Designing an antibody against a DUF59 protein

A proline in a loop of the target, a DUF59-containing protein from Bacteroidota, lies against three aromatic rings of the starting antibody Fv. All structures and binding outcomes here are computed predictions, not measurements.

Target: MTFFKKKYIYIYEIISVLKSIHDPEISVDIYELGFIYDIRISNNFFIKIIMTLTTPNCPVAEILPLKVKNKIFNIKNVQNVEIILTFYPNWTSDMISIVYKKFGF

Starting antibody: VH: QVQLVQSGAEVKKPGASVKVSCKASGYTFNNYAIHWVRQAPGQGLEWMGRIFPAISDIKYAPRLQDRVTMTRDTSTSTVYMELSSLRSEDTAVYYCARLYYDGSNYWGQGTTVTVSS VL: DVVMTQSPLSLPVTLGQPASISCKSSQSLDGDGYGNFLNWFQQRPGQSPRRLIYWASYRDSGVPDRFSGSGSGTDFTLKISRVEAEDVGVYYCMQTLQYPYTFGQGTRLEIK

Predicted starting complex, target first:
């Protein structure tokens, strides 16, 4: 299997895991909500997730990124996971269509 | 300043429908779910459902799901709750509320719906 | 449905004294790392409800620190360290772990 095909398999698995994680205030999965701004996979399988929430400064901001980190880390062969929580730009409903275009799911 | 302003009191006959509005202001409407809660006279609180406006995601209380419809209009920042096939037991004050785990909660003033023959 | 049971249903209290309200759920309200999905509401006479406590013990903005929540799993308590005249009303617990969200039957607090 080529290195390029391995990256596509990991992107699919990461998105599948993200779809299993729900925002505890809204009760909709964080991928459908457009909370995932970017997914980056290095050659040595370090994963970086850039994500947001609908509002800053709540207890969810500490807990939800940790849940994402732990669940992504459980994917086979993942070496490290970094979650970056950002509010630049602030989330809007337009993020849903932007994320779908970027990742195709 | 966050406000939820509800439509006025309604008197209805059994079998009719009622549509209560809740106009939101002072925040980004799409970013927060709105809950509907009712209270029959002298009784406790009953959760009816909630709507998340950004994607029109709705959960209904199963006891009411065949008679309740929740909608929203993003251009007017308004959510609606419509209850059909009204019965005398639907006589209640109906509230909309924005409840989040950021330490804030906001309630509409309530809408009295009276169902009488 | 998760059944929420409050006790007492009526609570006469002397002004300035402590008050305690119990809430029991028919199943655990542990929220998978988010704490316990138990909320406390106050409804003063003739007013809309307001939330006092979320996740069992977090006070909402503007709620006086004489109000505190505690408990985990199925057993929860709301305490008022010193009851004031403005505390008269009905208190409800509510679970938000699973649909449908459900309230306790309410506890009427009165000054005797």
């Amino acid at each position: 299997m080529t290195f390029f095909k391995k990256k596509y398999i990991y992107i699919y698995e990461i998105i599948s895991v993200l779809k299993s994680i729900h925002d505890p205030e809204i009760s909709v999965d964080i991928y459908e909500l457009g909370f995932i701004y970017d997914i980056r996979i290095s050659n040595n399988f370090f994963i970086k997730i850039i994500m947001t929430l609908t509002t800053p400064n709540c207890p969810v901001a500490e807990i939800l990124p940790l849940k994402v980190k732990n669940k992504i880390f459980n994917i086979k062969n993942v070496q490290n996971v970094e979650i970056i929580l950002t509010f630049y730009p602030n989330w809007t409903s337009d993020m849903i269509s932007i994320v779908y275009k970027k990742f195709g799911f | 300043q966050v406000q939820l302003v509800q439509s006025g009191a309604e008197v209805k006959k059994p079998g009719a429908s009622v549509k209560v509005s809740c106009k939101a202001s002072g925040y980004t409407f799409n970013n927060y779910a709105i809950h509907w809660v009712r209270q029959a006279p002298g009784q406790g609180l009953e959760w009816m459902g909630r709507i998340f406006p950004a994607i029109s995601d709705i959960k209904y209380a199963p006891r009411l799901q065949d008679r309740v419809t929740m909608t929203r209009d993003t251009s007017t920042s308004t959510v609606y709750m419509e209850l059909s096939s009204l019965r005398s037991e639907d006589t209640a004050v109906y509230y909309c509320a924005r409840l989040y785990y950021d330490g804030s909660n906001y309630w509409g003033q309530g809408t009295t719906v009276t169902v009488s023959s | 449905d998760v059944v929420m049971t409050q006790s007492p249903l009526s609570l006469p209290v002397t002004l300035g004294q402590p008050a305690s309200i119990s809430c029991k759920s028919s199943q655990s309200l542990d929220g998978d790392g988010y704490g316990n999905f138990l909320n406390w509401f106050q409804q003063r006479p003739g007013q809309s409800p307001r939330r006092l406590i979320y996740w069992a013990s977090y006070r909402d903005s503007g709620v006086p620190d004489r109000f505190s929540g505690s408990g985990s799993g199925t057993d929860f308590t709301l305490k008022i360290s010193r009851v004031e005249a403005e505390d008269v009303g009905v208190y409800y617990c509510m679970q938000t772990l699973q649909y449908p969200y459900t309230f306790g039957q309410g506890t009427r607090l009165e000054i005797k």

Numbering runs sequentially along each chain. Antibody residues are marked heavy-chain or light-chain, and the starting design serves as the current lead until another beats it.

What happens to affinity when heavy-chain D57H and Y100S are introduced? Predicted affinity rises, and this design becomes the current lead. In CDR-H3, tyrosine rests against target E25, whereas serine hydrogen-bonds to it, a natural pairing of hydroxyl and carboxylate. In CDR-H2, histidine keeps the contact with target V28 while removing a negative charge beside that nonpolar side chain. Either mutation could be responsible.

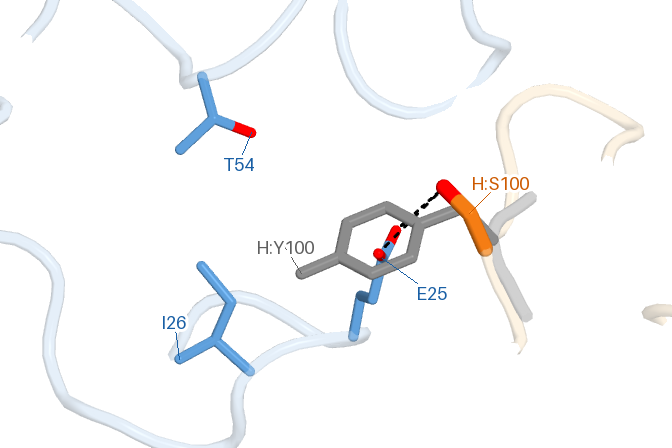
Heavy-chain Y100S near target E25, I26 and T54, with the old side chain gray, the new one orange and target residues blue. Each close-up shows one of several predicted models, with close polar atoms joined by dashes; the text counts only contacts that most of the models share.

Do heavy-chain R50I and F52M with light-chain D32Y affect binding? They seem to: predicted binding weakens sharply, with no reliable placement of the antibody. In the current lead, the arginine hydrogen-bonds to the backbone of target I26, the phenylalanine covers I26 and L33, and the aspartate forms a salt bridge with K67. Isoleucine cannot supply that side-chain hydrogen bond, nor tyrosine the charge.

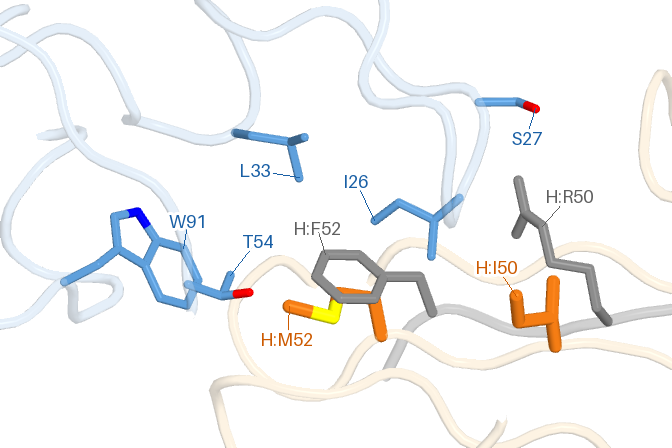
Heavy-chain F52M and R50I near target I26, S27 and L33.

Can I order heavy-chain I55D with light-chain Y34A and Y99E without losing binding? No, binding is expected to drop steeply, and the new contacts are uncertain. Alanine removes a CDR-L1 ring spanning target P24, I63, L64 and K67. The other mutations put charges where isoleucine meets target V28 and tyrosine hydrogen-bonds to S27.

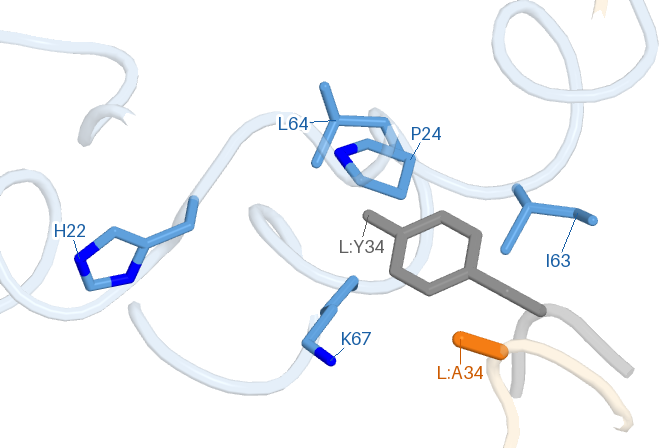
Light-chain Y34A, overlaid on the earlier pose, near target P24, I63, L64 and K67.

Does a design with heavy-chain Y32V and L99P and light-chain Y101N bind better or worse than the current lead? Far worse, by prediction, and no clear binding mode emerges. Heavy-chain Y32 leans on target T55, while the other two original residues only graze E25 and S27. Such light contacts explain little, though proline may distort CDR-H3.

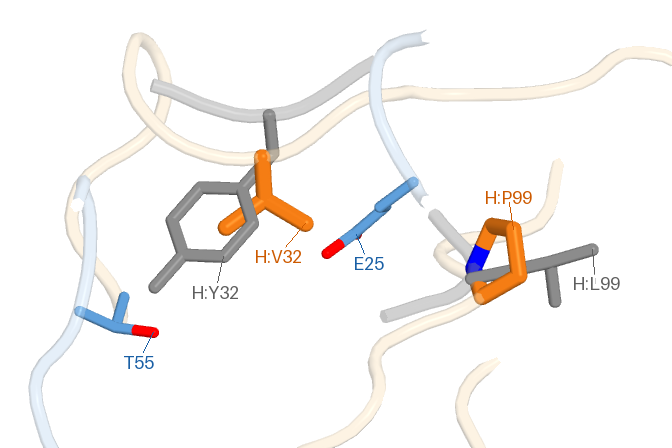
Heavy-chain Y32V and L99P near target E25 and T55.

What happens to binding with heavy-chain R50T and Y101I plus light-chain Y34D? It is predicted to go far down, leaving the complex poorly defined. The design gives up the arginine that bonds to target I26 and two rings around P24. Aromatic faces suit proline, so stripping them away plausibly contributes.

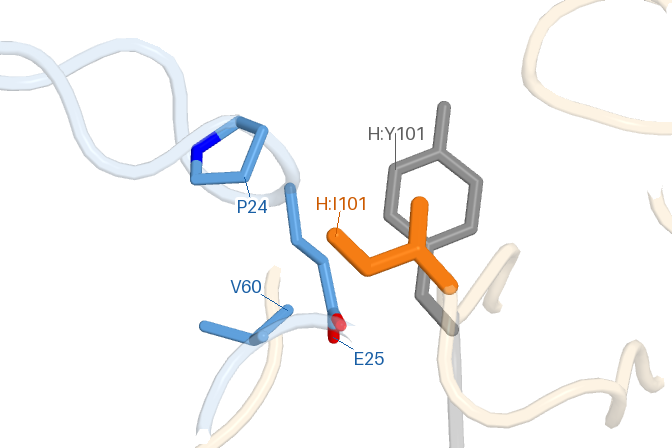
Heavy-chain Y101I near target P24, E25 and V60.

How does affinity respond to heavy-chain N31V and D102L with light-chain W55F? Computed affinity falls greatly. In the current lead, the asparagine lies against target W91, the aspartate skims T55, N57 and C58, and the tryptophan covers P24, P59, V60 and I63. Two polar residues turn hydrophobic and a ring shrinks, but the resulting structure is too uncertain to show which matters.

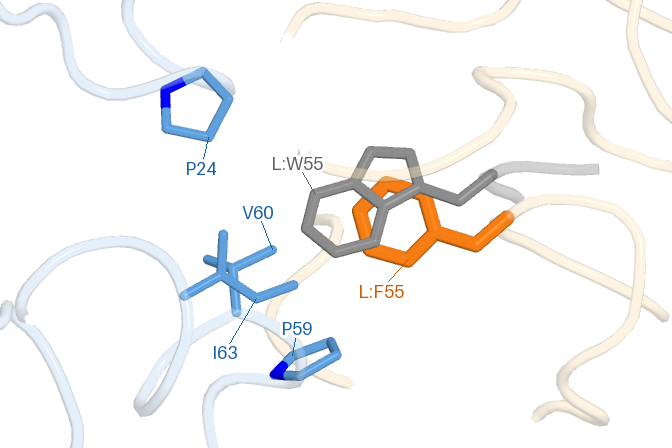
Light-chain W55F near target P24, P59, V60 and I63.

Do heavy-chain S100T and light-chain G31D make a difference? Apparently so: modelled binding is much weaker, with no settled orientation. Threonine adds a methyl group where serine bonds to target E25. The glycine has no lasting target contact, so any harm from replacing it may come through the shape or charge of CDR-L1.

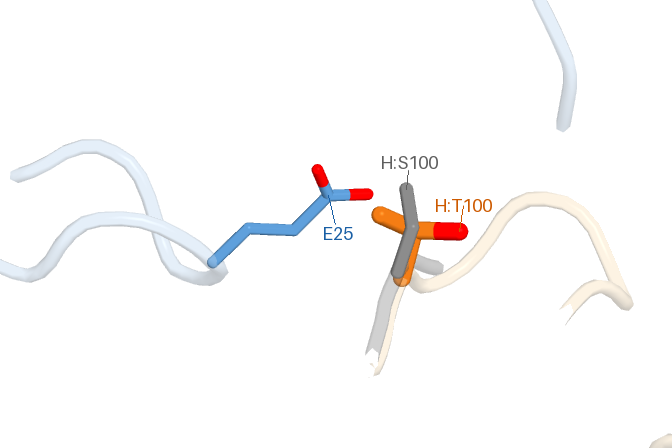
Heavy-chain S100T near target E25.

Can I introduce heavy-chain S100E and Y101W with light-chain Y54L and keep binding? No, a large loss is predicted. Glutamate would put a like charge beside target E25, and tryptophan enlarges the ring against P24 and E25, while the framework tyrosine only brushes P59. Repulsion and crowding are plausible, though there is no dependable structure to confirm them.

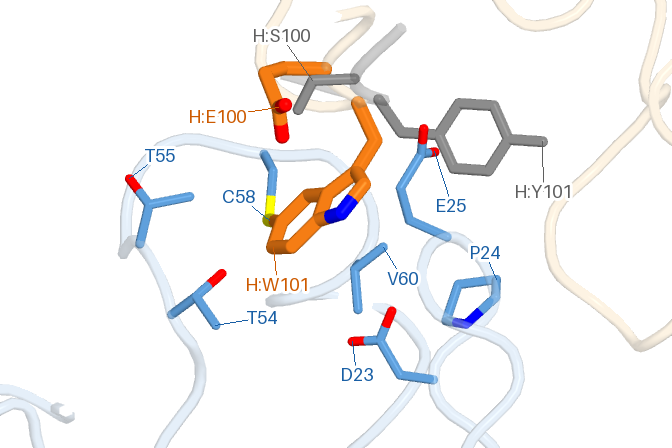
Heavy-chain Y101W and S100E near target D23, P24 and E25.

Is binding better or worse with heavy-chain N31Y and F52W plus light-chain Y34S? Much worse in the prediction, which cannot place the antibody securely. Larger rings may overfill the spaces beside target W91, I26 and L33, while serine is probably too small to span P24 and the helix carrying I63.

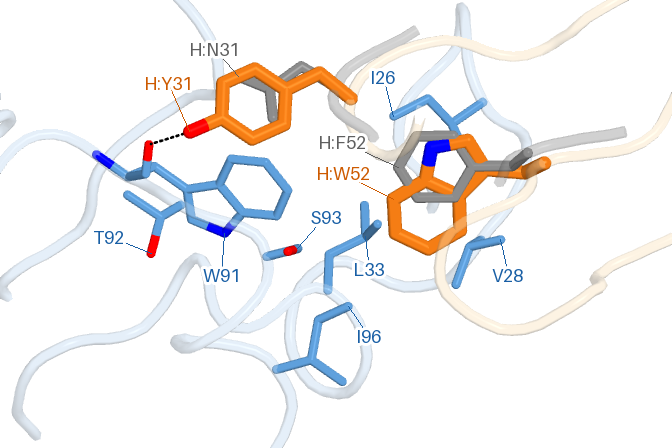
Heavy-chain F52W and N31Y near target I26, L33 and W91.

What becomes of binding with heavy-chain Y32L, S100K and Y101R? It is expected to plunge, and the new contacts are unresolved. Positive charges look attractive near target E25, but these long side chains replace a compact hydrogen-bond partner and a ring. The ring against target T55 goes too, so charge matching seems unable to offset the combined losses.

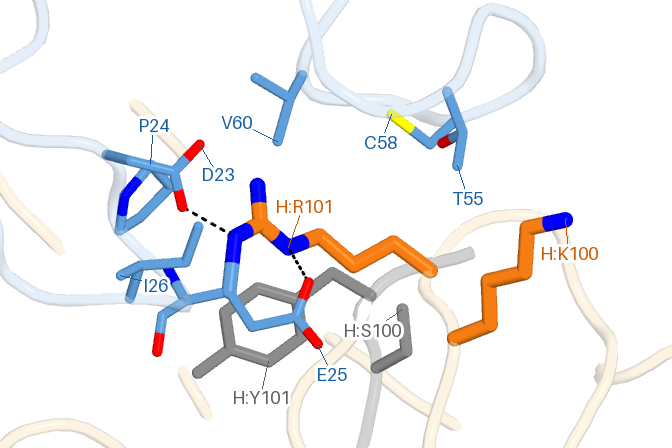
Heavy-chain Y101R and S100K near target D23, P24 and E25.

What happens to affinity when heavy-chain S100T is paired with heavy-chain N105D? Predicted affinity falls. Threonine still touches target E25 but lacks serine's hydrogen bond, and heavy-chain N30 loses its bond to target S93. Heavy-chain position 105 makes no consistent contact either way, although its new charge could act indirectly.

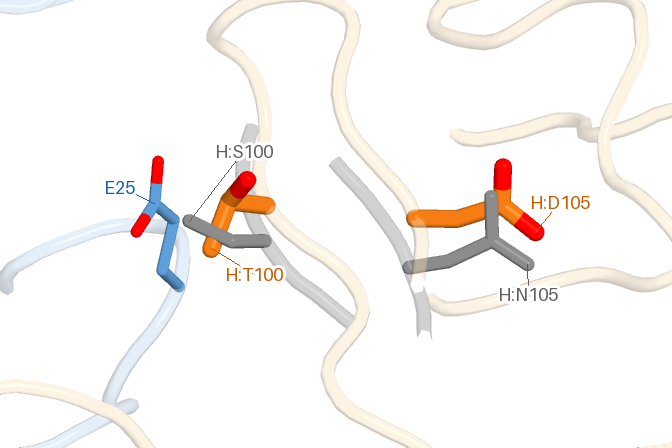
Heavy-chain S100T and N105D with target E25.

Do heavy-chain F52E and light-chain Y34V alter binding? They seem to: computed binding weakens greatly, with no trustworthy arrangement of the complex. Glutamate brings a charge to the hydrophobic target pair I26 and L33, and valine has far less surface than tyrosine to offer P24, I63 and L64. Both could hurt.

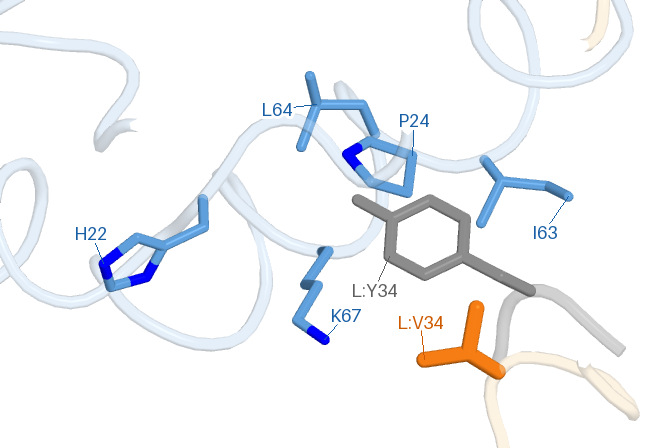
Light-chain Y34V, overlaid on the earlier pose, near target P24, I63, L64 and K67.

Can I order heavy-chain S100K and D102Q with light-chain Y34M without sacrificing binding? No, the predicted drop is large and the docking uncertain. CDR-H3 loses the serine that bonds to target E25 and a charge near N57. Methionine is hydrophobic, but its flexible chain may substitute poorly for a flat ring against target P24.

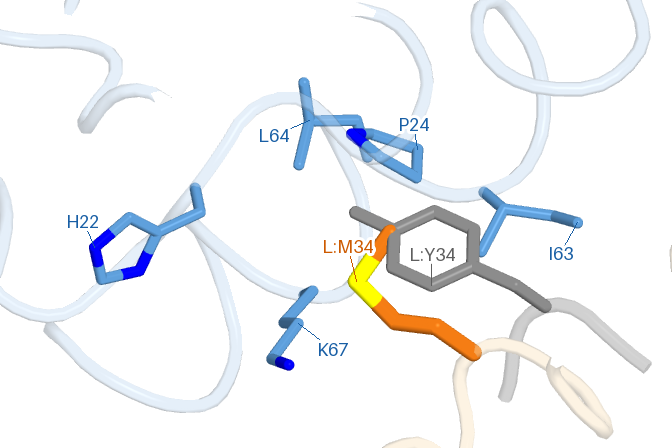
Light-chain Y34M near target P24, I63, L64 and K67.

Does a design with heavy-chain H57T and L99Y bind better or worse than the current lead? Worse, as modelled. Threonine still meets target V28, tyrosine grazes E25 as leucine does, and heavy-chain N30 even gains packing against target S93. The contacts do not explain the decline.

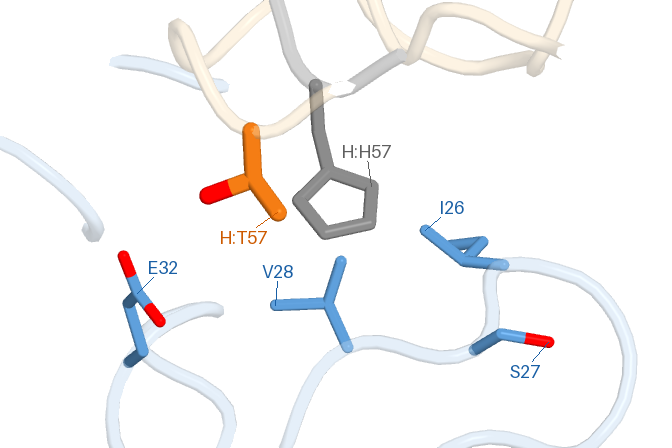
Heavy-chain H57T near target S27, V28 and E32.

What happens to binding with heavy-chain N30G and light-chain Y34F and F37D? It is predicted to go down. Phenylalanine preserves the tyrosine's packing, but glycine loses the hydrogen bond to target S93 and aspartate abandons P24. Heavy-chain I55 also leaves target V28. New contacts from heavy-chain N31 to target T54 and heavy-chain F52 to target W91 apparently fail to compensate.

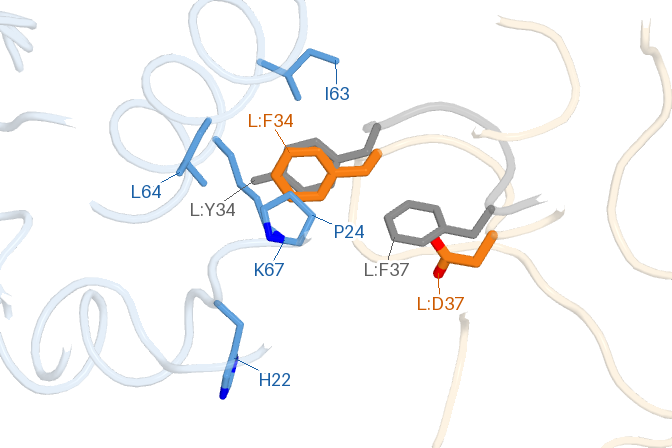
Light-chain Y34F and F37D near target P24, I63, L64 and K67.

Where does affinity go with heavy-chain L99N and Y101M plus light-chain D32Y? Predicted affinity falls sharply, and the interface cannot be modelled with confidence. The leucine scarcely reaches target E25, so likelier causes are the loss of the ring against P24 and E25 and of the salt bridge to K67.

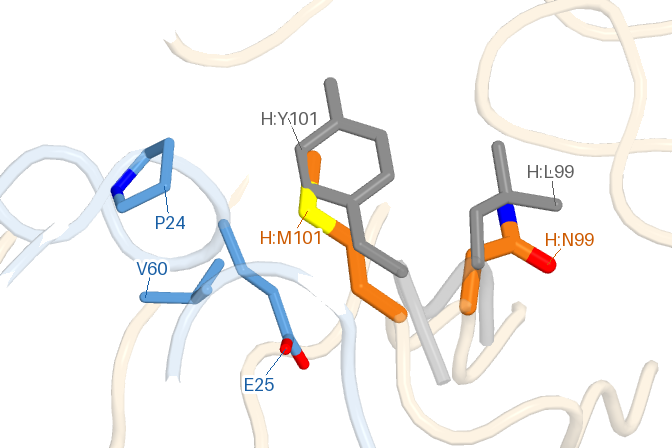
Heavy-chain Y101M and L99N near target P24, E25 and V60.

Do heavy-chain A33V and light-chain W55F and Y99N affect binding? They seem to: predicted binding improves greatly, and this design becomes the current lead. In CDR-H1, valine reaches the hydrophobic target I26, which alanine does not. In CDR-L2, phenylalanine keeps target P59 and V60 but releases P24 and I63. In CDR-L3, asparagine gives up target S27, which now hydrogen-bonds to heavy-chain K59, while light-chain Y34 gains a bond to the backbone of target H22. The smaller residues may let the interface settle more snugly, but no single mutation can take the credit.

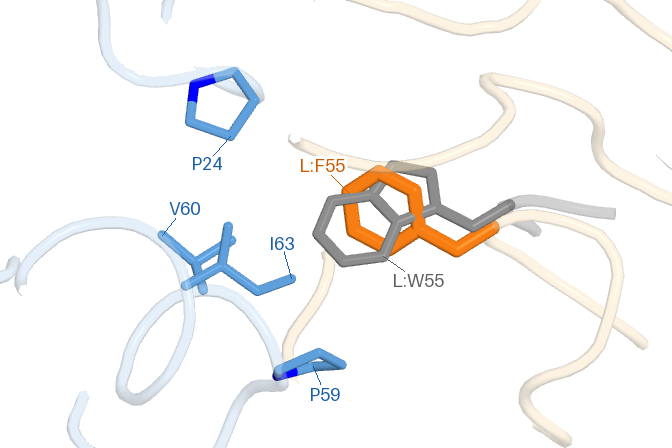
Light-chain W55F near target P24, P59, V60 and I63.

That design is the best overall, with a confidently modelled interface and far better predicted binding than the start. It carries heavy-chain A33V, D57H and Y100S and light-chain W55F and Y99N.

Final antibody: VH: QVQLVQSGAEVKKPGASVKVSCKASGYTFNNYVIHWVRQAPGQGLEWMGRIFPAISHIKYAPRLQDRVTMTRDTSTSTVYMELSSLRSEDTAVYYCARLSYDGSNYWGQGTTVTVSS VL: DVVMTQSPLSLPVTLGQPASISCKSSQSLDGDGYGNFLNWFQQRPGQSPRRLIYFASYRDSGVPDRFSGSGSGTDFTLKISRVEAEDVGVYYCMQTLQNPYTFGQGTRLEIK

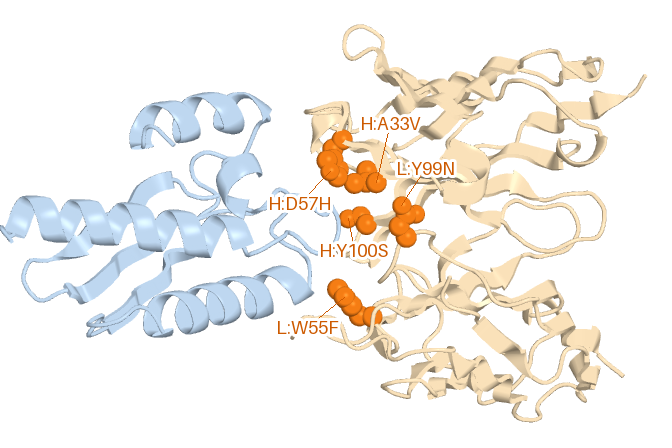
The final complex, with the target pale blue, the antibody pale orange and side chains that differ from the start as orange spheres.

So what does this target want? The predictions favor aromatic rings around its P24, at heavy-chain 101 and light-chain 34 and 37, with another at light-chain 55 against target P59 and V60. They favor hydrophobic side chains at heavy-chain 33, 52 and 55, joined by histidine at 57, over target I26, V28 and L33. Polar partners complete the interface: heavy-chain R50 for the backbone of target I26, heavy-chain K59 for target S27, heavy-chain N30 for target S93 and light-chain D32 for target K67. Serine is the favored residue at heavy-chain 100, although its bond to target E25 is not among the final contacts.

The predictions disfavor designs that replace the rings around target P24 with nonaromatic residues, put acids against its hydrophobic patches or enlarge heavy-chain 100. Because every design combines mutations, these preferences are inferences from patterns, not isolated effects.